A leucine in a loop of LexA, the repressor of the bacterial SOS response, offered this nanobody both a greasy side chain to lean on and a backbone to pair with. Beside it lay a helical patch of aromatic and aliphatic residues. The structures and every gain, loss or tie described here were computational estimates, not measurements.

The target: MAKVSHSAKAFTPKQGQYLAFIDAYTRVHRRPPAEWEMQRHFGVTPPSVHQMVLTLERAGLIRRQPGSPRSIEVLVPPDQLPVLEIPNQSVKTSVSRY

The starting nanobody, numbered sequentially rather than by an antibody scheme: QVQLVESGGGSVQAGGSLRLSCAASGSTSSISSFGWFRQAPGKEREGVAALLTSSGKAYYANSVKGRFTVSLDNAKNTVYLQMNSLKPEDTALYYCAAIPLKRVVTFYPGFYGYWGQGTQVTVSA

Modelled complex:
Amino acid sequence: MAKVSHSAKAFTPKQGQYLAFIDAYTRVHRRPPAEWEMQRHFGVTPPSVHQMVLTLERAGLIRRQPGSPRSIEVLVPPDQLPVLEIPNQSVKTSVSRY
Amino acid sequence: QVQLVESGGGSVQAGGSLRLSCAASGSTSSISSFGWFRQAPGKEREGVAALLTSSGKAYYANSVKGRFTVSLDNAKNTVYLQMNSLKPEDTALYYCAAIPLKRVVTFYPGFYGYWGQGTQVTVSA
């Protein structure tokens, strides 16, 4: 049975959704998404996406090469990723964490 | 190899209701999500409703929330879209689609591997 704990790197629900999107996109398209695809999926601004990418990198949840689009690699094992869900469904206001 | 066939489209006056059906056949055990999309002339295809098969959880675009209901009959491998309180703005070609990836539900059309041919819904004022 897989572990269900914070013994690995913890991430917020919003961070988990970004990780799940990058993983699913990469599996379908065989290359990572660019930031604009994340903007489109999450319905957020370019600065918001970029700030999240930097936050995920600082937290050790992804690896990337600055200046190289489509270089993001998810470092979280796939079985620890949440289900990729549609944004803004049941929650009208939520605490956003980067 | 999954085939999706929509039915139930038609013409209705504003305020009316329609129920769309999407019969899935073939290797359906790998489907994690079904989605309903629509496309009006001159507009991009947009997600309307989606259903994650593992939990039965439903997801809706803001423009249809409270009016449309997506459901799944596992015994028939048939997904339904109940459309109530229809508006002229709901006029579109409606597509059923399915995702063969585990643990994914989305309104991003690029993750959908299977598509029906569409059924027309026309709502007159």
């Amino acid at each position: 049975m897989a572990k269900v704990s914070h013994s690995a790197k913890a991430f917020t629900p919003k961070q988990g959704q970004y990780l799940a999107f990058i993983d699913a996109y990469t599996r379908v398209h065989r290359r990572p998404p660019a930031e604009w695809e994340m903007q489109r999926h999450f319905g957020v601004t370019p600065p918001s996406v970029h700030q999240m990418v930097l936050t995920l990198e600082r937290a050790g949840l992804i690896r990337r090469q600055p200046g190289s689009p489509r270089s993001i690699e998810v470092l979280v094992p796939p079985d620890q990723l949440p289900v990729l869900e549609i944004p803004n469904q049941s929650v009208k206001t939520s605490v956003s964490r980067y | 190899q999954v085939q999706l066939v929509e039915s139930g489209g038609g013409s209705v006056q504003a305020g009316g209701s329609l129920r769309l059906s999407c019969a899935a056949s073939g290797s359906t055990s790998s489907i994690s999500s079904f989605g309903w999309f629509r496309q009006a002339p001159g507009k991009e295809r947009e997600g309307v409703a989606a259903l994650l098969t593992s939990s039965g959880k439903a997801y809706y675009a803001n423009s249809v929330k409270g009016r449309f209901t997506v459901s799944l009959d596992n015994a028939k491998n048939t997904v339904y879209l109940q459309m109530n309180s229809l508006k002229p703005e709901d006029t579109a070609l409606y597509y059923c689609a399915a995702i063969p990836l585990k643990r994914v539900v989305t309104f991003y059309p690029g993750f959908y591997g299977y598509w029906g041919q569409g059924t027309q819904v026309t709502v007159s004022a």

The first step was L101V in CDR3, where the leucine had rested on the target's Val28. Compared with the starting design, it produced tighter predicted binding and became the working design. Valine touched both Arg27 and Val28 of LexA, and hydrogen bonds appeared from binder Lys102 to target Arg27 and binder Thr106 to target His41. The shorter side chain may have let the loop settle closer.

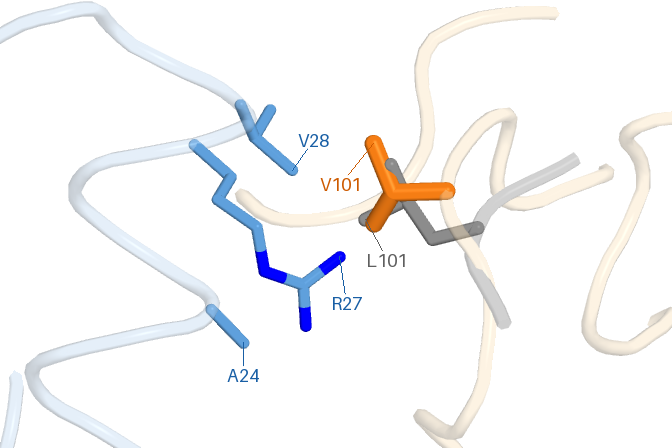
L101V beside target Ala24, Arg27 and Val28, with the old side chain gray, the new one orange and target residues blue. In every panel, a dashed line is a polar contact in that particular model; the text goes by what most predictions agree on, which may be fewer bonds.

Next came K102M/V105H/G110I in CDR3. The backbones of these residues had hydrogen-bonded to LexA's Arg27, Leu84 and His29, respectively, and Val105 also touched its Glu85 and Ile86. Predicted affinity declined sharply, with no reliable binding pose. Bulk in place of glycine might have distorted the loop, but no edit was isolated.

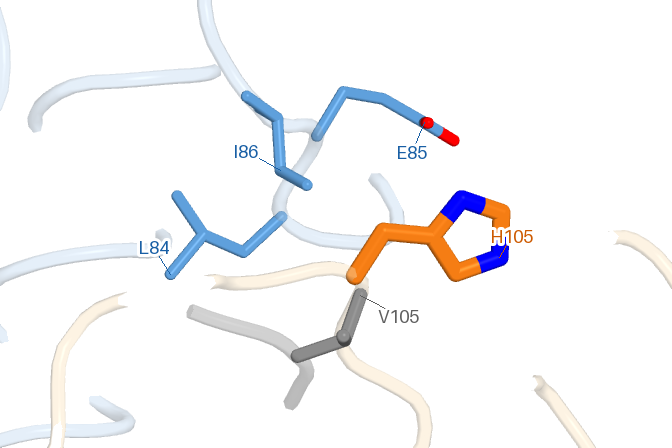
V105H with target Leu84, Glu85 and Ile86.

In A50L/V104A/F111Y, CDR2's Ala50 had grazed target Ile86, while in CDR3 Val104 lay against target Leu84 and Phe111 covered target Phe21, Ala24, Tyr25 and Leu84. Modelled engagement was severely impaired, and the binder could not be placed with confidence. Lost packing or a buried hydroxyl could have contributed.

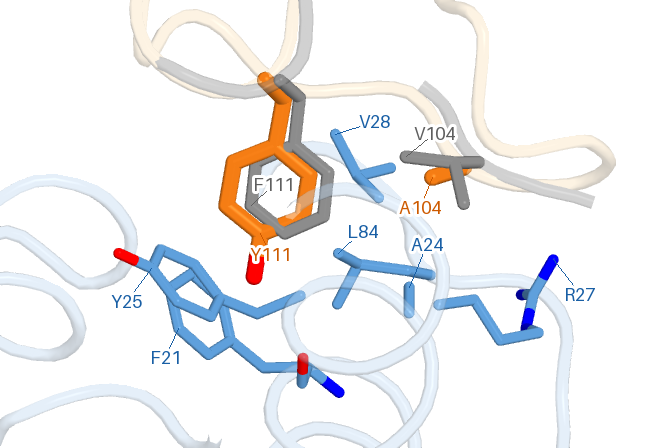
F111Y and V104A overlaid on the earlier pose, with target Phe21, Ala24, Tyr25 and Leu84.

S55D/K102P/P109E changed a CDR2 serine with no stable contact, the lysine bonded to target Arg27, and a CDR3 proline that brushed target Arg40. The predicted outcome was a large loss of affinity. Pro102 kept the backbone bond and neither acid found a partner, while binder Tyr59, Arg103 and Tyr108 lost contacts with target Glu85, Leu81 and Phe21, respectively. The loop may have been reshaped.

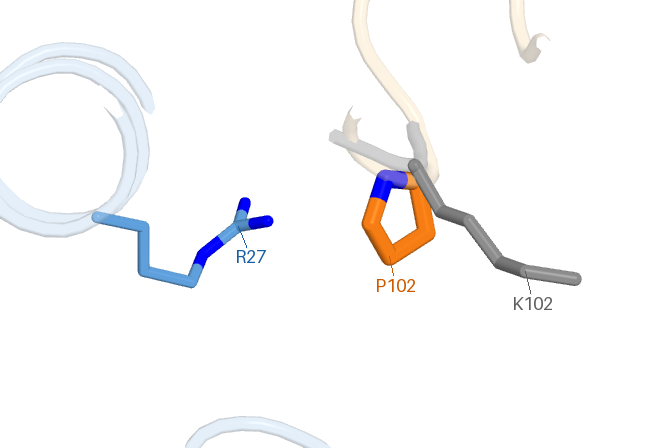
K102P beside target Arg27.

Y59P/Y108T/G110Y replaced a CDR2 tyrosine touching LexA's Glu85 and Ile86, a CDR3 tyrosine spanning its Phe21, Glu37, Arg40 and His41, and the glycine bonded to its His29. Against the working design, this gave far looser predicted binding and no trustworthy pose. Losing two broad rings was plausibly costly, as was crowding the glycine's position.

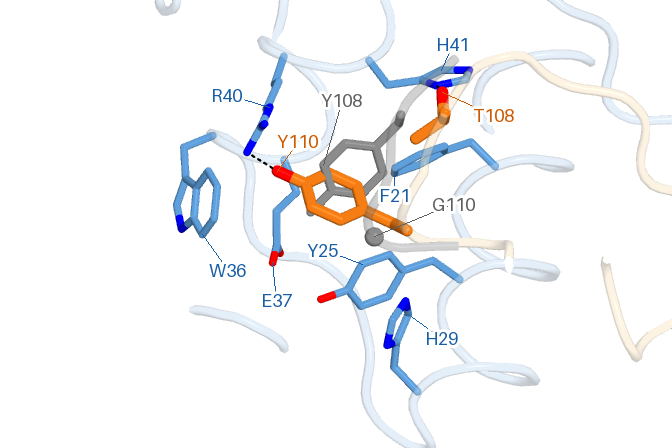
Y108T and G110Y with target Phe21, His29, Glu37, Arg40 and His41.

F111K altered only the phenylalanine on the target's Phe21, Ala24, Tyr25 and Leu84. Computed affinity fell steeply, and no convincing complex emerged. Burying a charge on that greasy patch was probably too expensive.

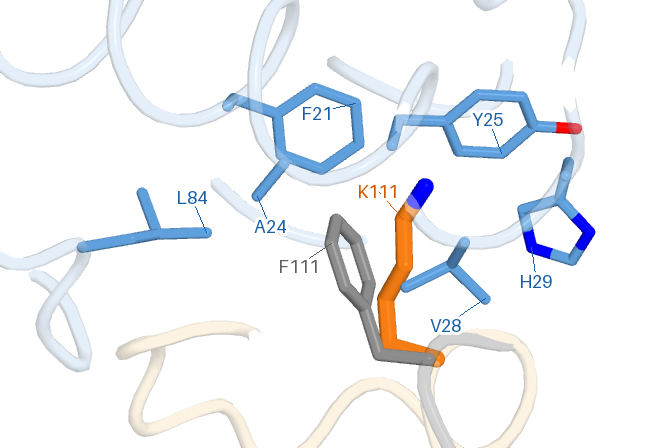
F111K overlaid on the earlier pose, with target Phe21, Ala24, Tyr25 and Leu84.

G113S changed a CDR3 glycine that had no consistent target contact. Predicted engagement was enhanced, and the edit joined the working design. Serine only grazed LexA's Val28, which explained little, though it may have steadied the base of the loop.

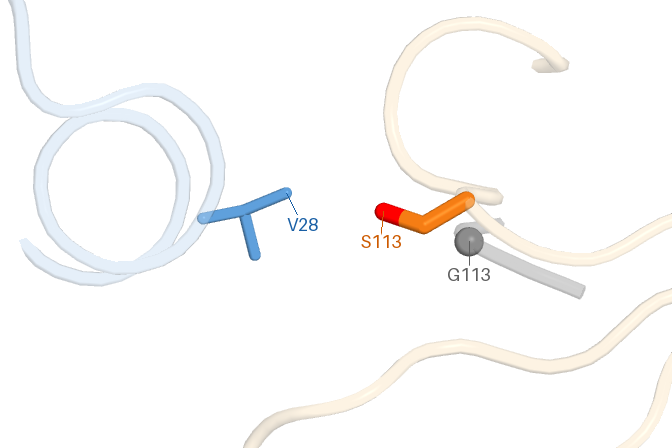
G113S near target Val28.

F111S returned to the phenylalanine, which now also touched target Val28. The prediction was a heavy loss of affinity, without a dependable pose. A small polar side chain presumably left the hydrophobic patch uncovered.

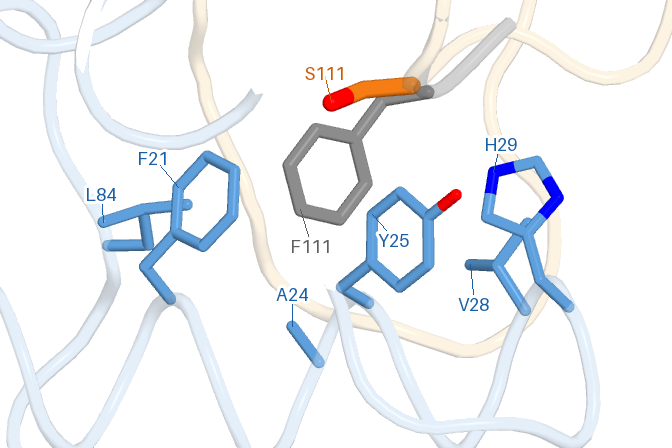
F111S overlaid on the earlier pose, with target Phe21, Tyr25, Val28 and Leu84.

F107Y added a hydroxyl to the CDR3 ring resting on target Ile86. It produced looser predicted binding than the working design. Tyrosine kept that contact, and binder Val105 even gained a backbone bond to the same isoleucine, so the contacts did not account for the drop.

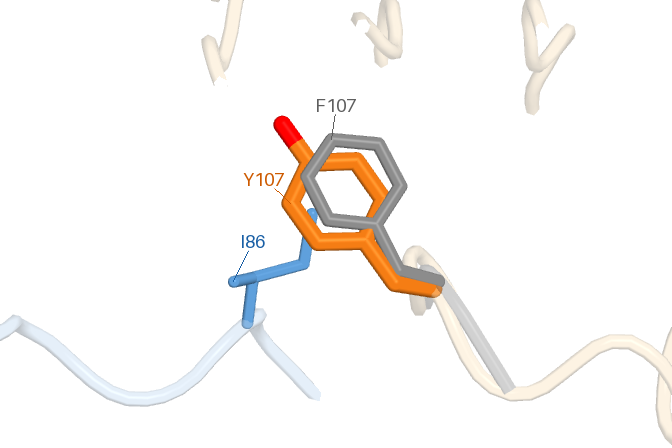
F107Y beside target Ile86.

L52R replaced the CDR2 leucine lying against LexA's Val83. Modelled affinity declined greatly. Arginine still touched that valine and binder Arg103 reached target Pro78 and Asp79, but binder Val105 lost target Ile86, and binder Tyr108 lost target Glu37 and His41. The long, charged side chain may have nudged CDR3 out of position.

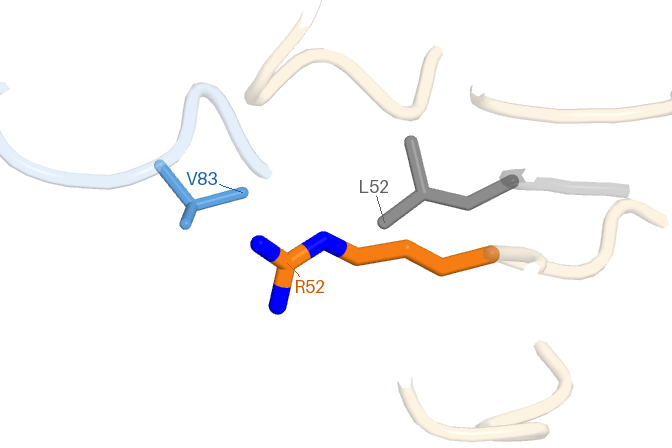
L52R beside target Val83.

V101F/T106N/G110N changed the CDR3 valine on target Arg27 and Val28, the threonine bonded to target His41, and the glycine bonded to target His29. Predicted engagement was badly impaired, leaving the pose unresolved. Phenylalanine may have been too large where valine had outdone leucine, although either asparagine could share the blame.

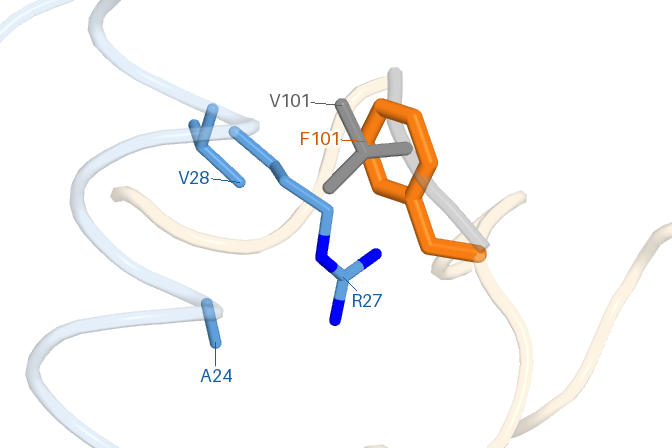
V101F with target Ala24, Arg27 and Val28.

K102P was then tried alone, at a point when the lysine had no lasting target contact. The computed outcome was a large loss of affinity. Proline made a backbone bond to LexA's Arg27, while binder Val105 lost its packing on target Ile86. That exchange hardly explained so large a drop.

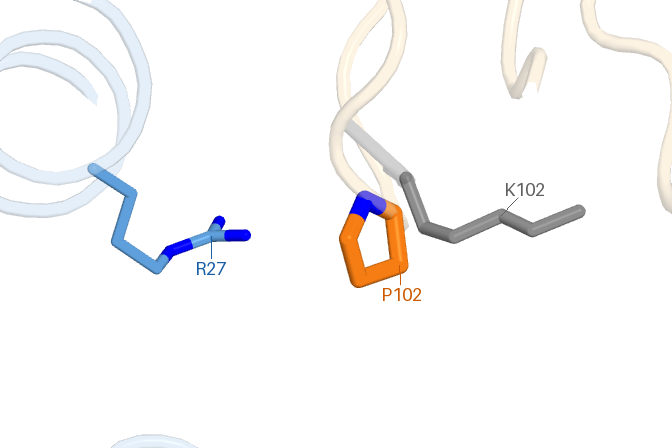
K102P with target Arg27.

S55N/K102P/F111L combined edits at the uninvolved Ser55 and Lys102 with one at the phenylalanine covering LexA's helical patch and Leu84. It produced tighter predicted binding, and all three edits entered the working design. Asn55 made no steady contact, Pro102 bonded to target Arg27, and Leu111 kept the helical patch but not target Leu84. Binder Val104 and Tyr108 gained target Ala24 and Tyr25, respectively, while binder Leu52 and Val105 lost target Val83 and Glu85. Since proline alone had fared badly, its effect apparently depended on context. Perhaps the smaller, still hydrophobic leucine let a stiffer loop fit, but neither companion edit was tested alone.

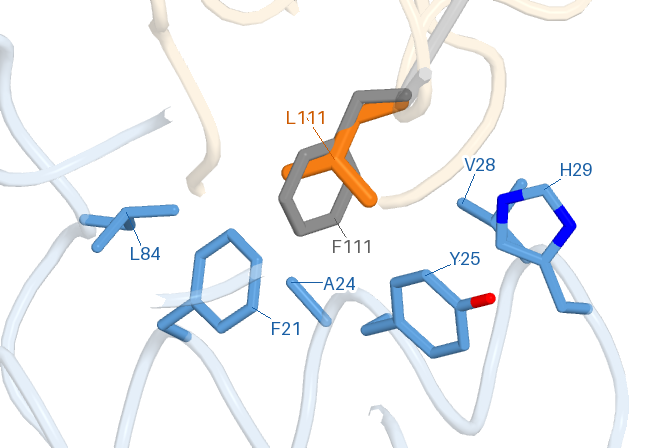
F111L with target Phe21, Ala24, Tyr25, Val28 and Leu84.

Y59N replaced the CDR2 tyrosine that hydrogen-bonded to target Glu85 and lay against it and Ile86. Predicted affinity held about steady, and the edit was not kept. Asparagine retained only the isoleucine contact, binder Lys57 lost its salt bridge to target Glu85, and binder Leu111 lost target Ala24. The polar links to that glutamate seemed to contribute little.

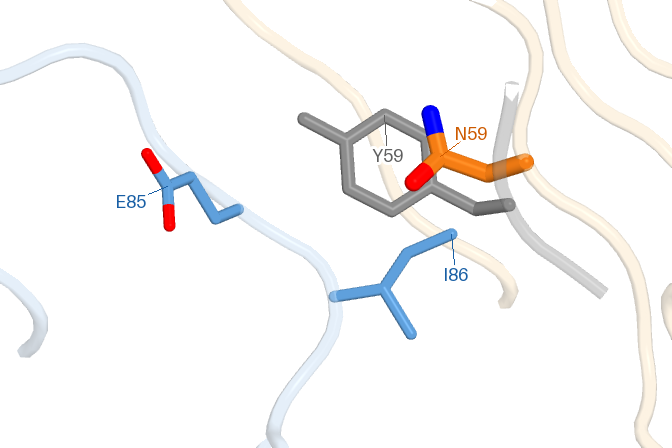
Y59N with target Glu85 and Ile86.

R103K changed a CDR3 arginine that touched LexA's Val83, paired backbones with its Leu84 and sat near its like-charged Arg27. Modelled engagement was essentially preserved, and the working design kept arginine. Lysine maintained the packing and pairing and hydrogen-bonded to the backbone of target Leu81, suggesting that either long, basic side chain served.

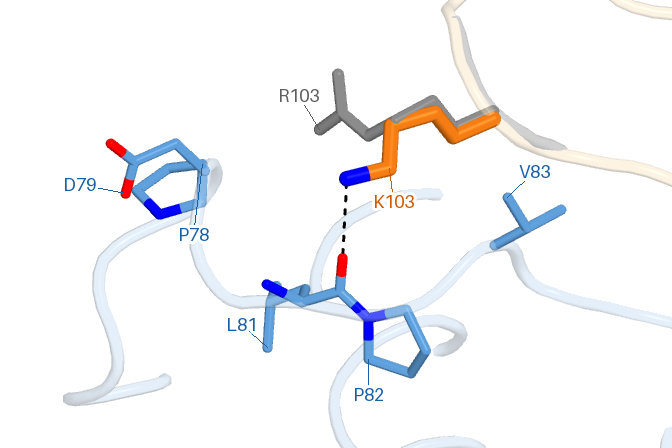
R103K with target Leu81 and Val83.

P102L/R103L/G110D altered that same arginine and the residues whose backbones bonded to target Arg27 and His29. The prediction was a major loss of affinity. Leu103 and Asp110 kept their backbone bonds, and new links included a salt bridge from binder Glu44 to target Arg40. However, Leu102 only skimmed the target's helix, and binder Val101 and Val104 lost their contacts with it. Loosening that face probably outweighed the gains.

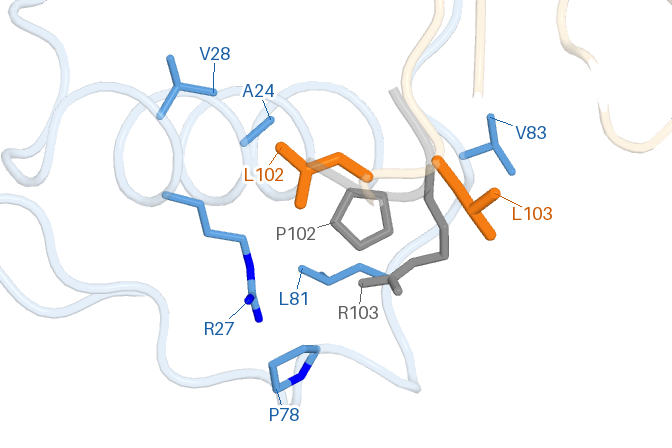
R103L and P102L with target Ala24, Arg27, Val28 and Val83.

V105L/F107M/Y108L replaced two CDR3 residues resting on LexA's Ile86 and the tyrosine spanning its Phe21, Tyr25, Glu37, Arg40 and His41. It produced much looser predicted binding than the working design. The pose shifted: Leu105 and Met107 paired backbones with target Ile86, Leu108 moved onto it too, and binder Thr106 lost its bond to target His41. Extra loop contacts apparently could not replace the grip on the helices.

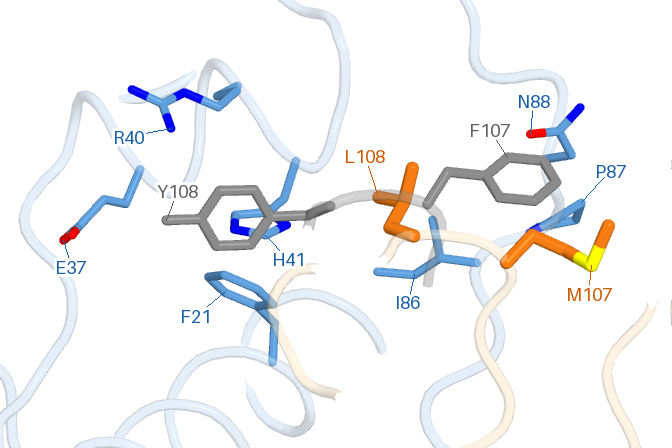
Y108L and F107M with target Phe21, Glu37, Arg40, His41 and Ile86.

The best design overall carried S55N/L101V/K102P/F111L/G113S. It had a confidently modelled interface and was predicted to bind far better than the start.

Its sequence: QVQLVESGGGSVQAGGSLRLSCAASGSTSSISSFGWFRQAPGKEREGVAALLTSNGKAYYANSVKGRFTVSLDNAKNTVYLQMNSLKPEDTALYYCAAIPVPRVVTFYPGLYSYWGQGTQVTVSA

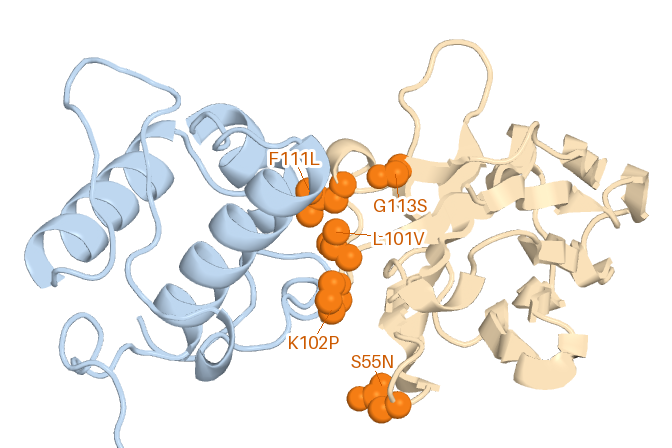
The whole final complex, with the target pale blue, the binder pale orange and side chains that differ from the start as orange spheres.

The predictions favored a CDR3 that held LexA's helices and loop together. Binder position 111 needed a hydrophobic side chain, leucine or phenylalanine, over target Phe21, Ala24, Tyr25 and Val28, with compact Val101 alongside. Binder residues 103 and 105 paired backbones with target Leu84, Val104 rested on it, and Phe107 covered target Ile86. The best design also kept Tyr108 across the helices, Thr106 bonded to target His41 and Gly110 bonded to target His29, though these three were only ever changed in combinations.

Serine was favored at binder position 113, while 103 accepted arginine or lysine and 59 tyrosine or asparagine. The predictions argued against lysine or serine at 111, arginine at 52, tyrosine at 107, proline at 102 on its own, and trading helix packing for more contacts with the target's loop.